Side chain choices for a nanobody against a DUF1579 domain-containing protein

The starting design is a nanobody of 115 residues, modelled with all three CDR loops and part of its framework resting on the strands and loops of a DUF1579 domain-containing protein. Every structure and every verdict on binding here comes from computation, with no measurement behind it.

Target sequence: MSDHTDAQLQALDRLVGTWRVTGGSEGTVTYRWLEGGHFLVQDVDLTQEGMRIKGMEVIGRERPFGADAPGADLRSWYYDSQGSTFAYVYELEGDTLTIWSGEKGSPAYYKGTFDAAGTSVTGAWVYPGGGGYDSAMTRVS

Starting nanobody: QLQLVESGGGLVQAGGSMRLSCAASRNLLGFEKGWHRQAPGKQRELVAKIFMQSIDYADSVKGRFTISRDNTKNTVYLQMNSLKVEDTAVYYCAARDIMRDELYWGQGTQVTVSS

Residues are numbered sequentially along each chain, not by an antibody scheme. In the binder's CDR1, L29 lies against target Q48, M51, I53 and Q82. In CDR2, F51 meets target Y127 and Y133, with M52 alongside. CDR3 brings I98 and M99 to that same Y127, while binder K33 and framework R69 form salt bridges with target E49. Each step makes one substitution in the reference, meaning the best design so far.

The first step is Q to I at position 53, and with it the binder is predicted to bind less strongly. This CDR2 glutamine rests on target G24, in a loop, whereas the variant has no reliable placement. A branched hydrocarbon may be a poor partner for exposed polar backbone. The starting design remains the reference.

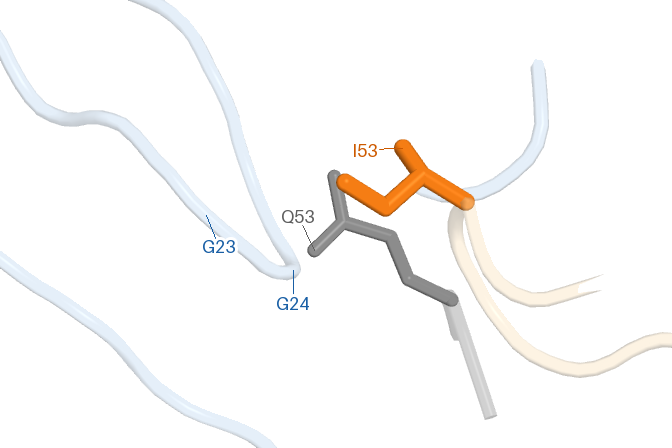
Q to I at position 53 near target G23 and G24, with the old side chain gray, the new one orange and target residues blue. Throughout, dashed lines are the polar contacts of just the one model drawn; the text follows the consensus of the predictions, so the two can differ.

Relative to the reference, D to A at position 101 gives a roughly equivalent binder in the prediction. The CDR3 aspartate leans on target P128. Alanine makes no lasting contact, and elsewhere binder L29 loses touch with target I53. The aspartate's charge therefore seems dispensable, but with nothing gained, D101 stays.

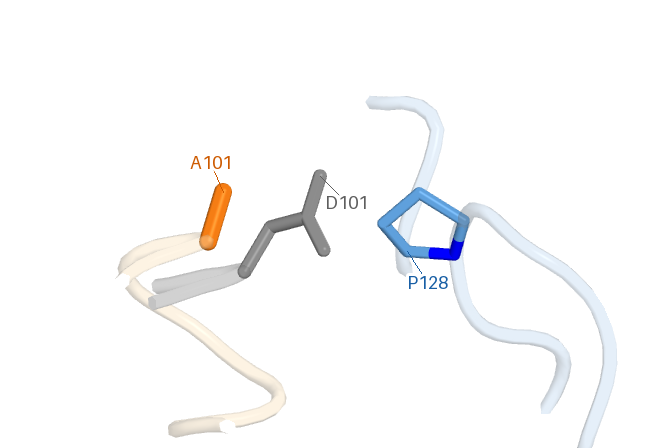
D to A at position 101, beside target P128.

Given M to N at position 52, the binder is expected to bind worse. The methionine in CDR2 fits among target G24, Q48, E49 and Y133, and its backbone hydrogen bonds to E49. With asparagine the pose becomes uncertain, perhaps because a shorter, polar side chain fills that space poorly. M52 is kept.

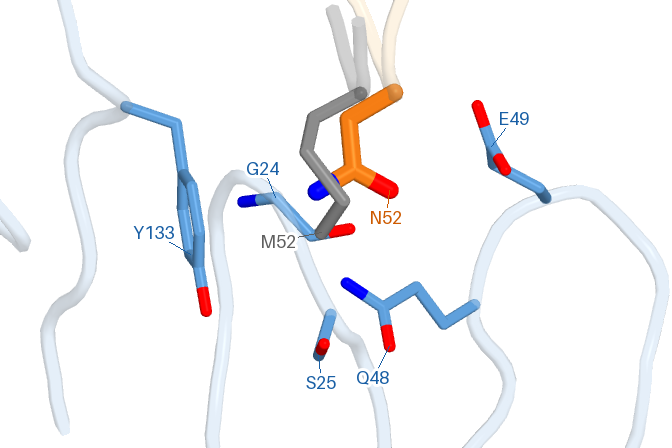
M to N at position 52, among target G24, Q48, E49 and Y133.

For L to Y at position 29, the computed effect on binding is unfavorable. Leucine covers the nonpolar target residues M51 and I53, along with Q48 and Q82. The tyrosine variant cannot be placed with confidence, and its large ring and hydroxyl may be hard to accommodate there. The reference keeps leucine.

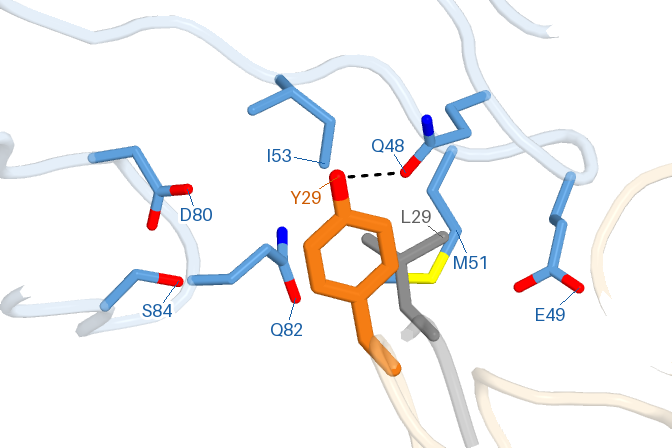
L to Y at position 29, with target Q48, M51, I53 and Q82.

The complex carrying L to I at position 29 is predicted to be looser than the reference. Isoleucine matches leucine in size and greasiness, yet no dependable pose emerges. It branches closer to the backbone, which suggests that the patch around target M51 and I53 is sensitive to shape. The substitution is dropped.

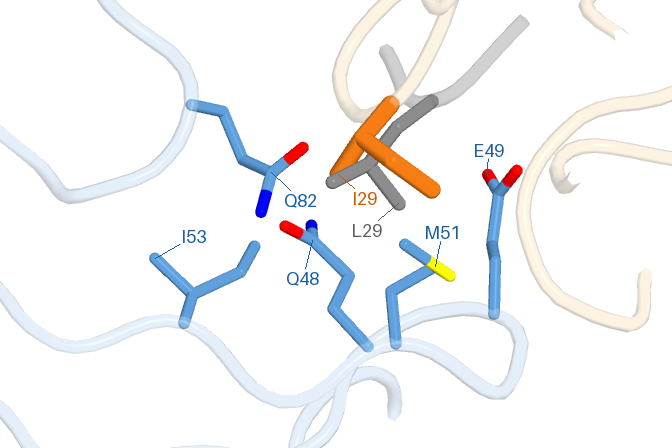
L to I at position 29, with target Q48, M51, I53 and Q82.

Changing D to I at position 101 weakens predicted binding. The aspartate's contact with target P128 gives way to an unresolved arrangement. Since alanine is tolerated here, the trouble more plausibly lies in isoleucine's branched bulk than in the missing charge. D101 is retained.

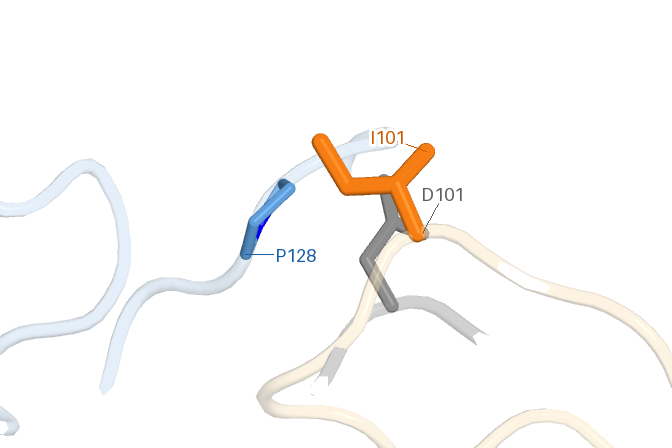
D to I at position 101 near target P128, with the variant laid onto the reference pose.

Bearing M to F at position 99, the binder is modelled as binding less strongly. The flexible CDR3 methionine lies against target Y88 and Y127. Aromatic rings often pair well, but this variant finds no convincing position, possibly because a rigid ring needs more room than the site offers. It is set aside.

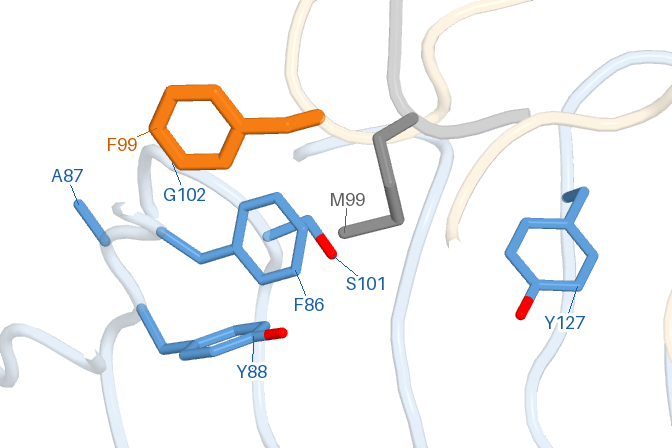
M to F at position 99, near target Y88, S101 and Y127.

Compared with the reference, Q to K at position 53 makes a better predicted binder. Where glutamine simply rests on target G24, lysine hydrogen bonds to the backbone of G23 and forms a salt bridge with E26. Elsewhere, binder L29 gains contact with target E49, and binder S54 loses its hydrogen bond to the backbone of target G132. A long side chain with a positive tip appears to suit this acidic loop, offering interactions that isoleucine cannot. The K53 design becomes the reference.

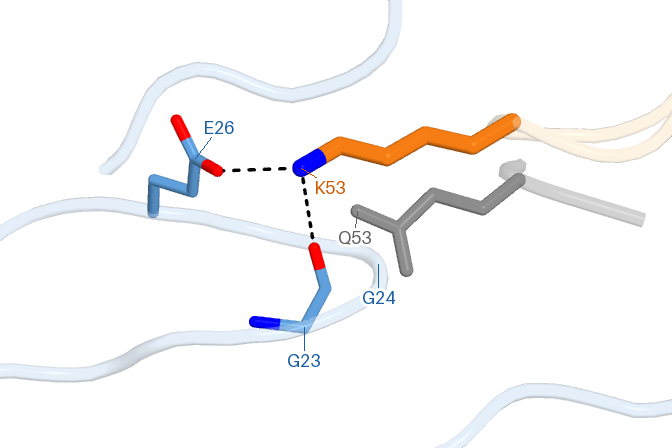
Q to K at position 53, with target G23, G24 and E26.

If the binder receives G to I at position 30, it is expected to bind worse. This CDR1 glycine hydrogen bonds through its backbone to target E49, and the variant's placement is doubtful. Glycine allows close approaches and backbone angles that isoleucine resists, and either could matter here. G30 stays.

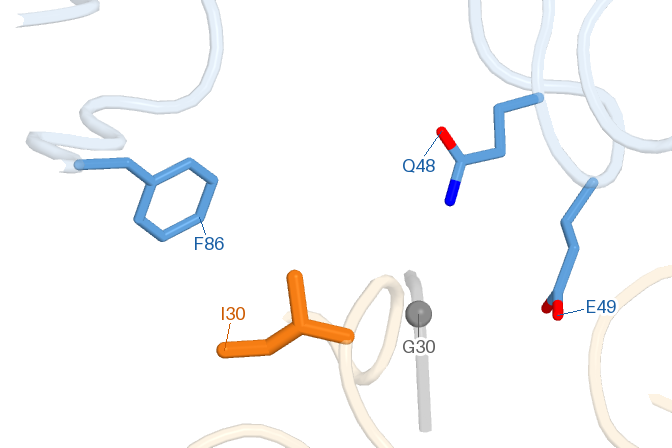
G to I at position 30, near target Q48, E49 and F86.

The predicted effect of L to N at position 29 is strongly unfavorable. In the current reference, leucine touches target Q48, E49, M51 and I53, while asparagine leaves the complex without a trustworthy pose. The two side chains have similar outlines, so putting a polar amide against a partly greasy patch is a likely cause. Leucine is kept.

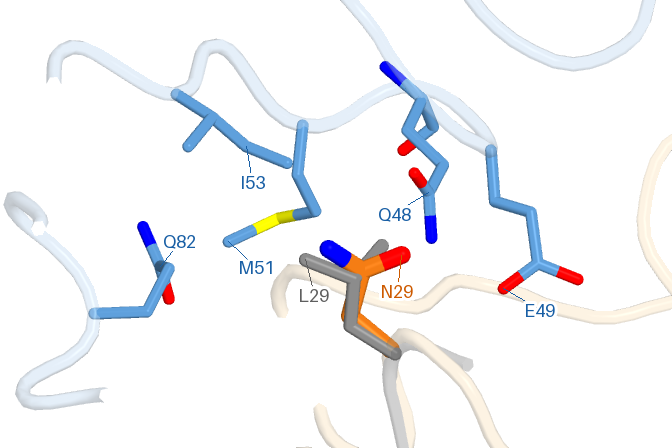
L to N at position 29 near target Q48, E49, M51 and I53, with the variant laid onto the reference pose.

With L to Y at position 29, now alongside K53, the complex is predicted to be far looser than the reference. Leucine's fit against target Q48, E49, M51 and I53 is replaced by an uncertain pose. The lysine's salt bridge apparently cannot make up for a bulky ring in CDR1, and the reference stands.

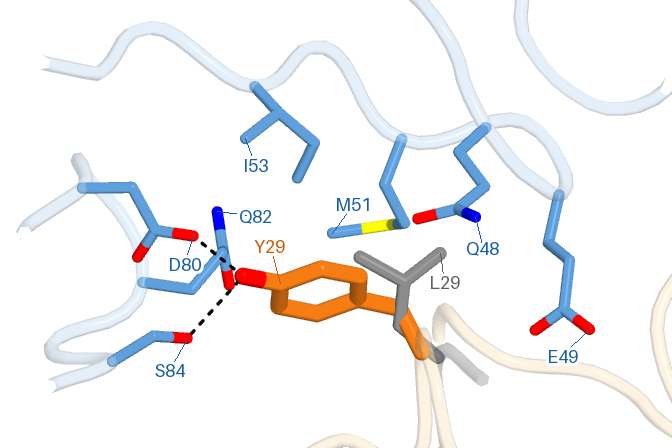
L to Y at position 29 in the K53 design, with target Q48, E49, M51 and I53.

Changing I to V at position 98 greatly strengthens predicted binding. Both side chains sit against target Y127 from CDR3, so the contacts do not explain the gain. Valine is one carbon smaller and might let the loop settle more comfortably, though that is conjecture. V98 joins K53 in the reference.

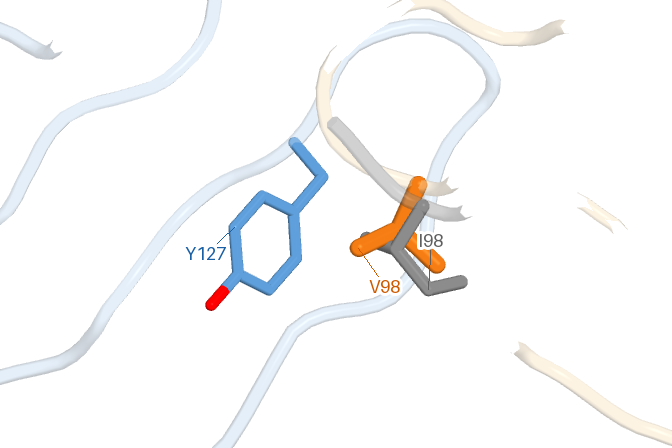
I to V at position 98, beside target Y127.

Carrying M to I at position 52, the binder has about the same predicted strength. Isoleucine preserves the contacts with target G24, Q48, E49 and Y133, including the backbone hydrogen bond. Binder N71 gains a hydrogen bond to target E49, while binder L29 loses contact with target Q48. Taken with the asparagine result, this suggests that the site needs nonpolar bulk but allows some freedom of shape. The reference keeps M52.

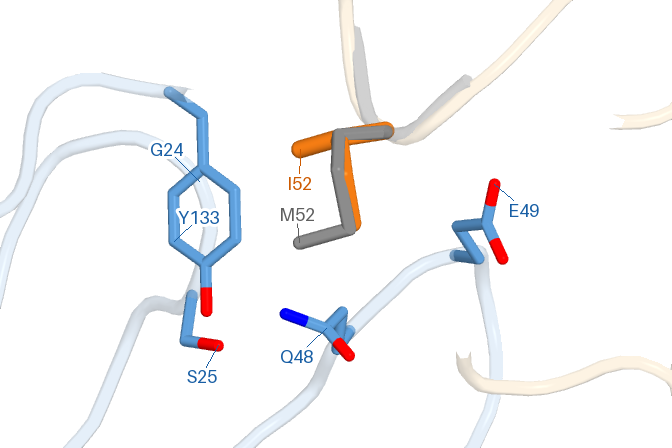
M to I at position 52, among target G24, Q48, E49 and Y133.

Against the reference, F to Y at position 31 yields a binder predicted to be about as good. This CDR1 phenylalanine only grazes target E49, and tyrosine has no consistent contact with the target. The added hydroxyl seems to have little to act on, and F31 remains.

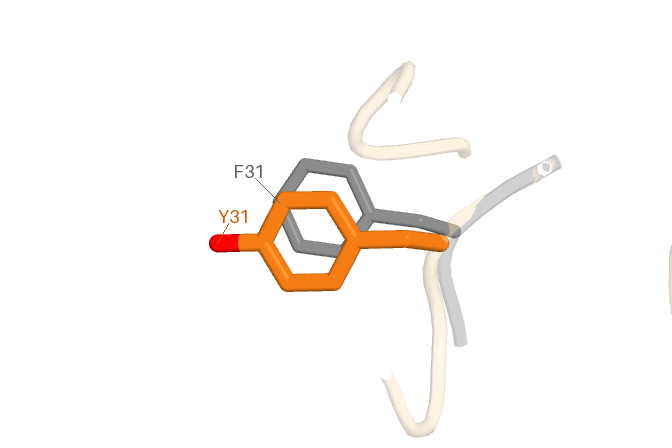
F to Y at position 31, with no target residue near enough to draw.

Given M to V at position 99, the binder is expected to bind better. Methionine in the current reference touches target S101 and Y127, whereas valine keeps Y127 and meets A108 in place of S101. Together with the phenylalanine result in the starting design, this points to a preference for a compact nonpolar side chain, which also has less freedom to lose on binding. V99 is carried forward with K53 and V98.

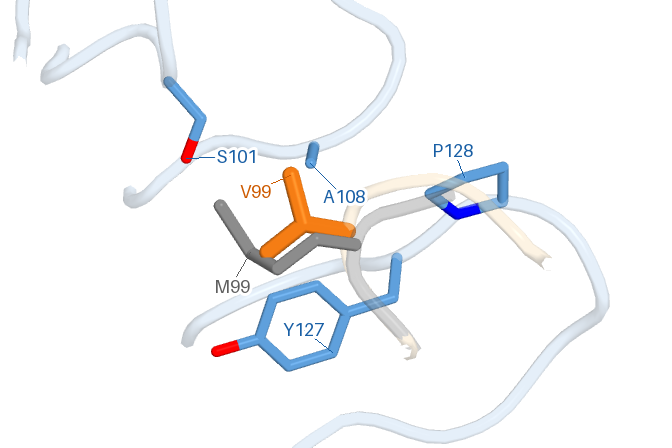
M to V at position 99, with target S101, A108 and Y127.

For L to Y at position 29 in this updated reference, the computed effect on binding is unfavorable. This time the variant has an interpretable pose. Tyrosine keeps target Q48 and I53, reaches Q82 and hydrogen bonds to D80, but gives up M51. Elsewhere, binder F51 trades target G132 for G131, and binder R96 gains a hydrogen bond to the backbone of target G129. The new bonds apparently do not repay the loss of leucine's fit, perhaps because polar groups must shed water to form them. L29 stays.

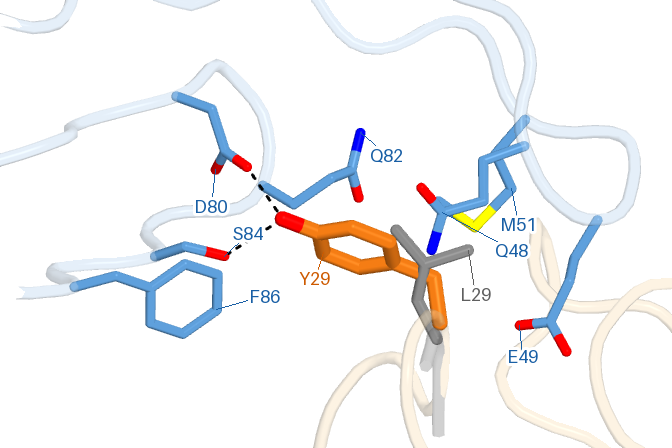
L to Y at position 29, with target Q48, M51, D80 and Q82.

The best design overall combines Q to K at position 53, I to V at position 98 and M to V at position 99. It is predicted to bind far better than the start, and its interface is modelled with confidence.

Final nanobody: QLQLVESGGGLVQAGGSMRLSCAASRNLLGFEKGWHRQAPGKQRELVAKIFMKSIDYADSVKGRFTISRDNTKNTVYLQMNSLKVEDTAVYYCAARDVVRDELYWGQGTQVTVSS

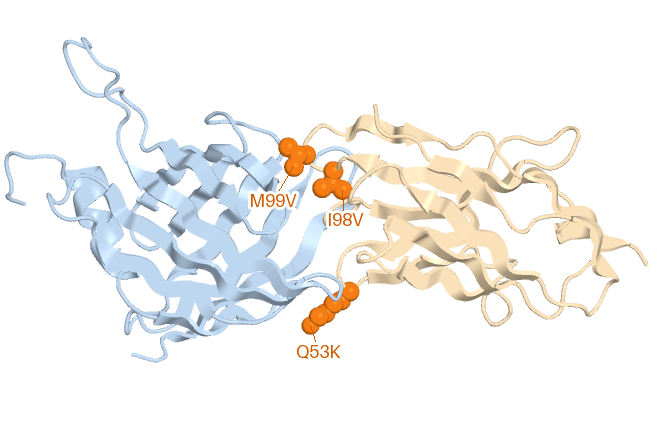
The whole final complex, with the target pale blue, the binder pale orange and the side chains that differ from the start as orange spheres.

The predictions favor a binder with closely fitted nonpolar side chains, supported by well-placed positive charges. They prefer leucine at position 29 against target M51 and I53, methionine or isoleucine at 52 near target Y133, and compact valines at 98 and 99 against target Y127. Lysine at 53 suits target E26 and the nearby backbone, and glycine at 30 keeps a backbone hydrogen bond to target E49. Binder K33, R69 and N71 also engage E49, F51 lies on the target's tyrosines, and R96 bonds to the backbone of target P128 and G130, although no step tests these positions.

The same predictions tolerate tyrosine at 31 and alanine at 101. They argue against large rings at 29 and 99, asparagine at 29 and 52, and isoleucine at 29, 30, 53 and 101. On this surface, matching the shape and polarity of each site appears to count for more than adding bulk or hydrogen bonds.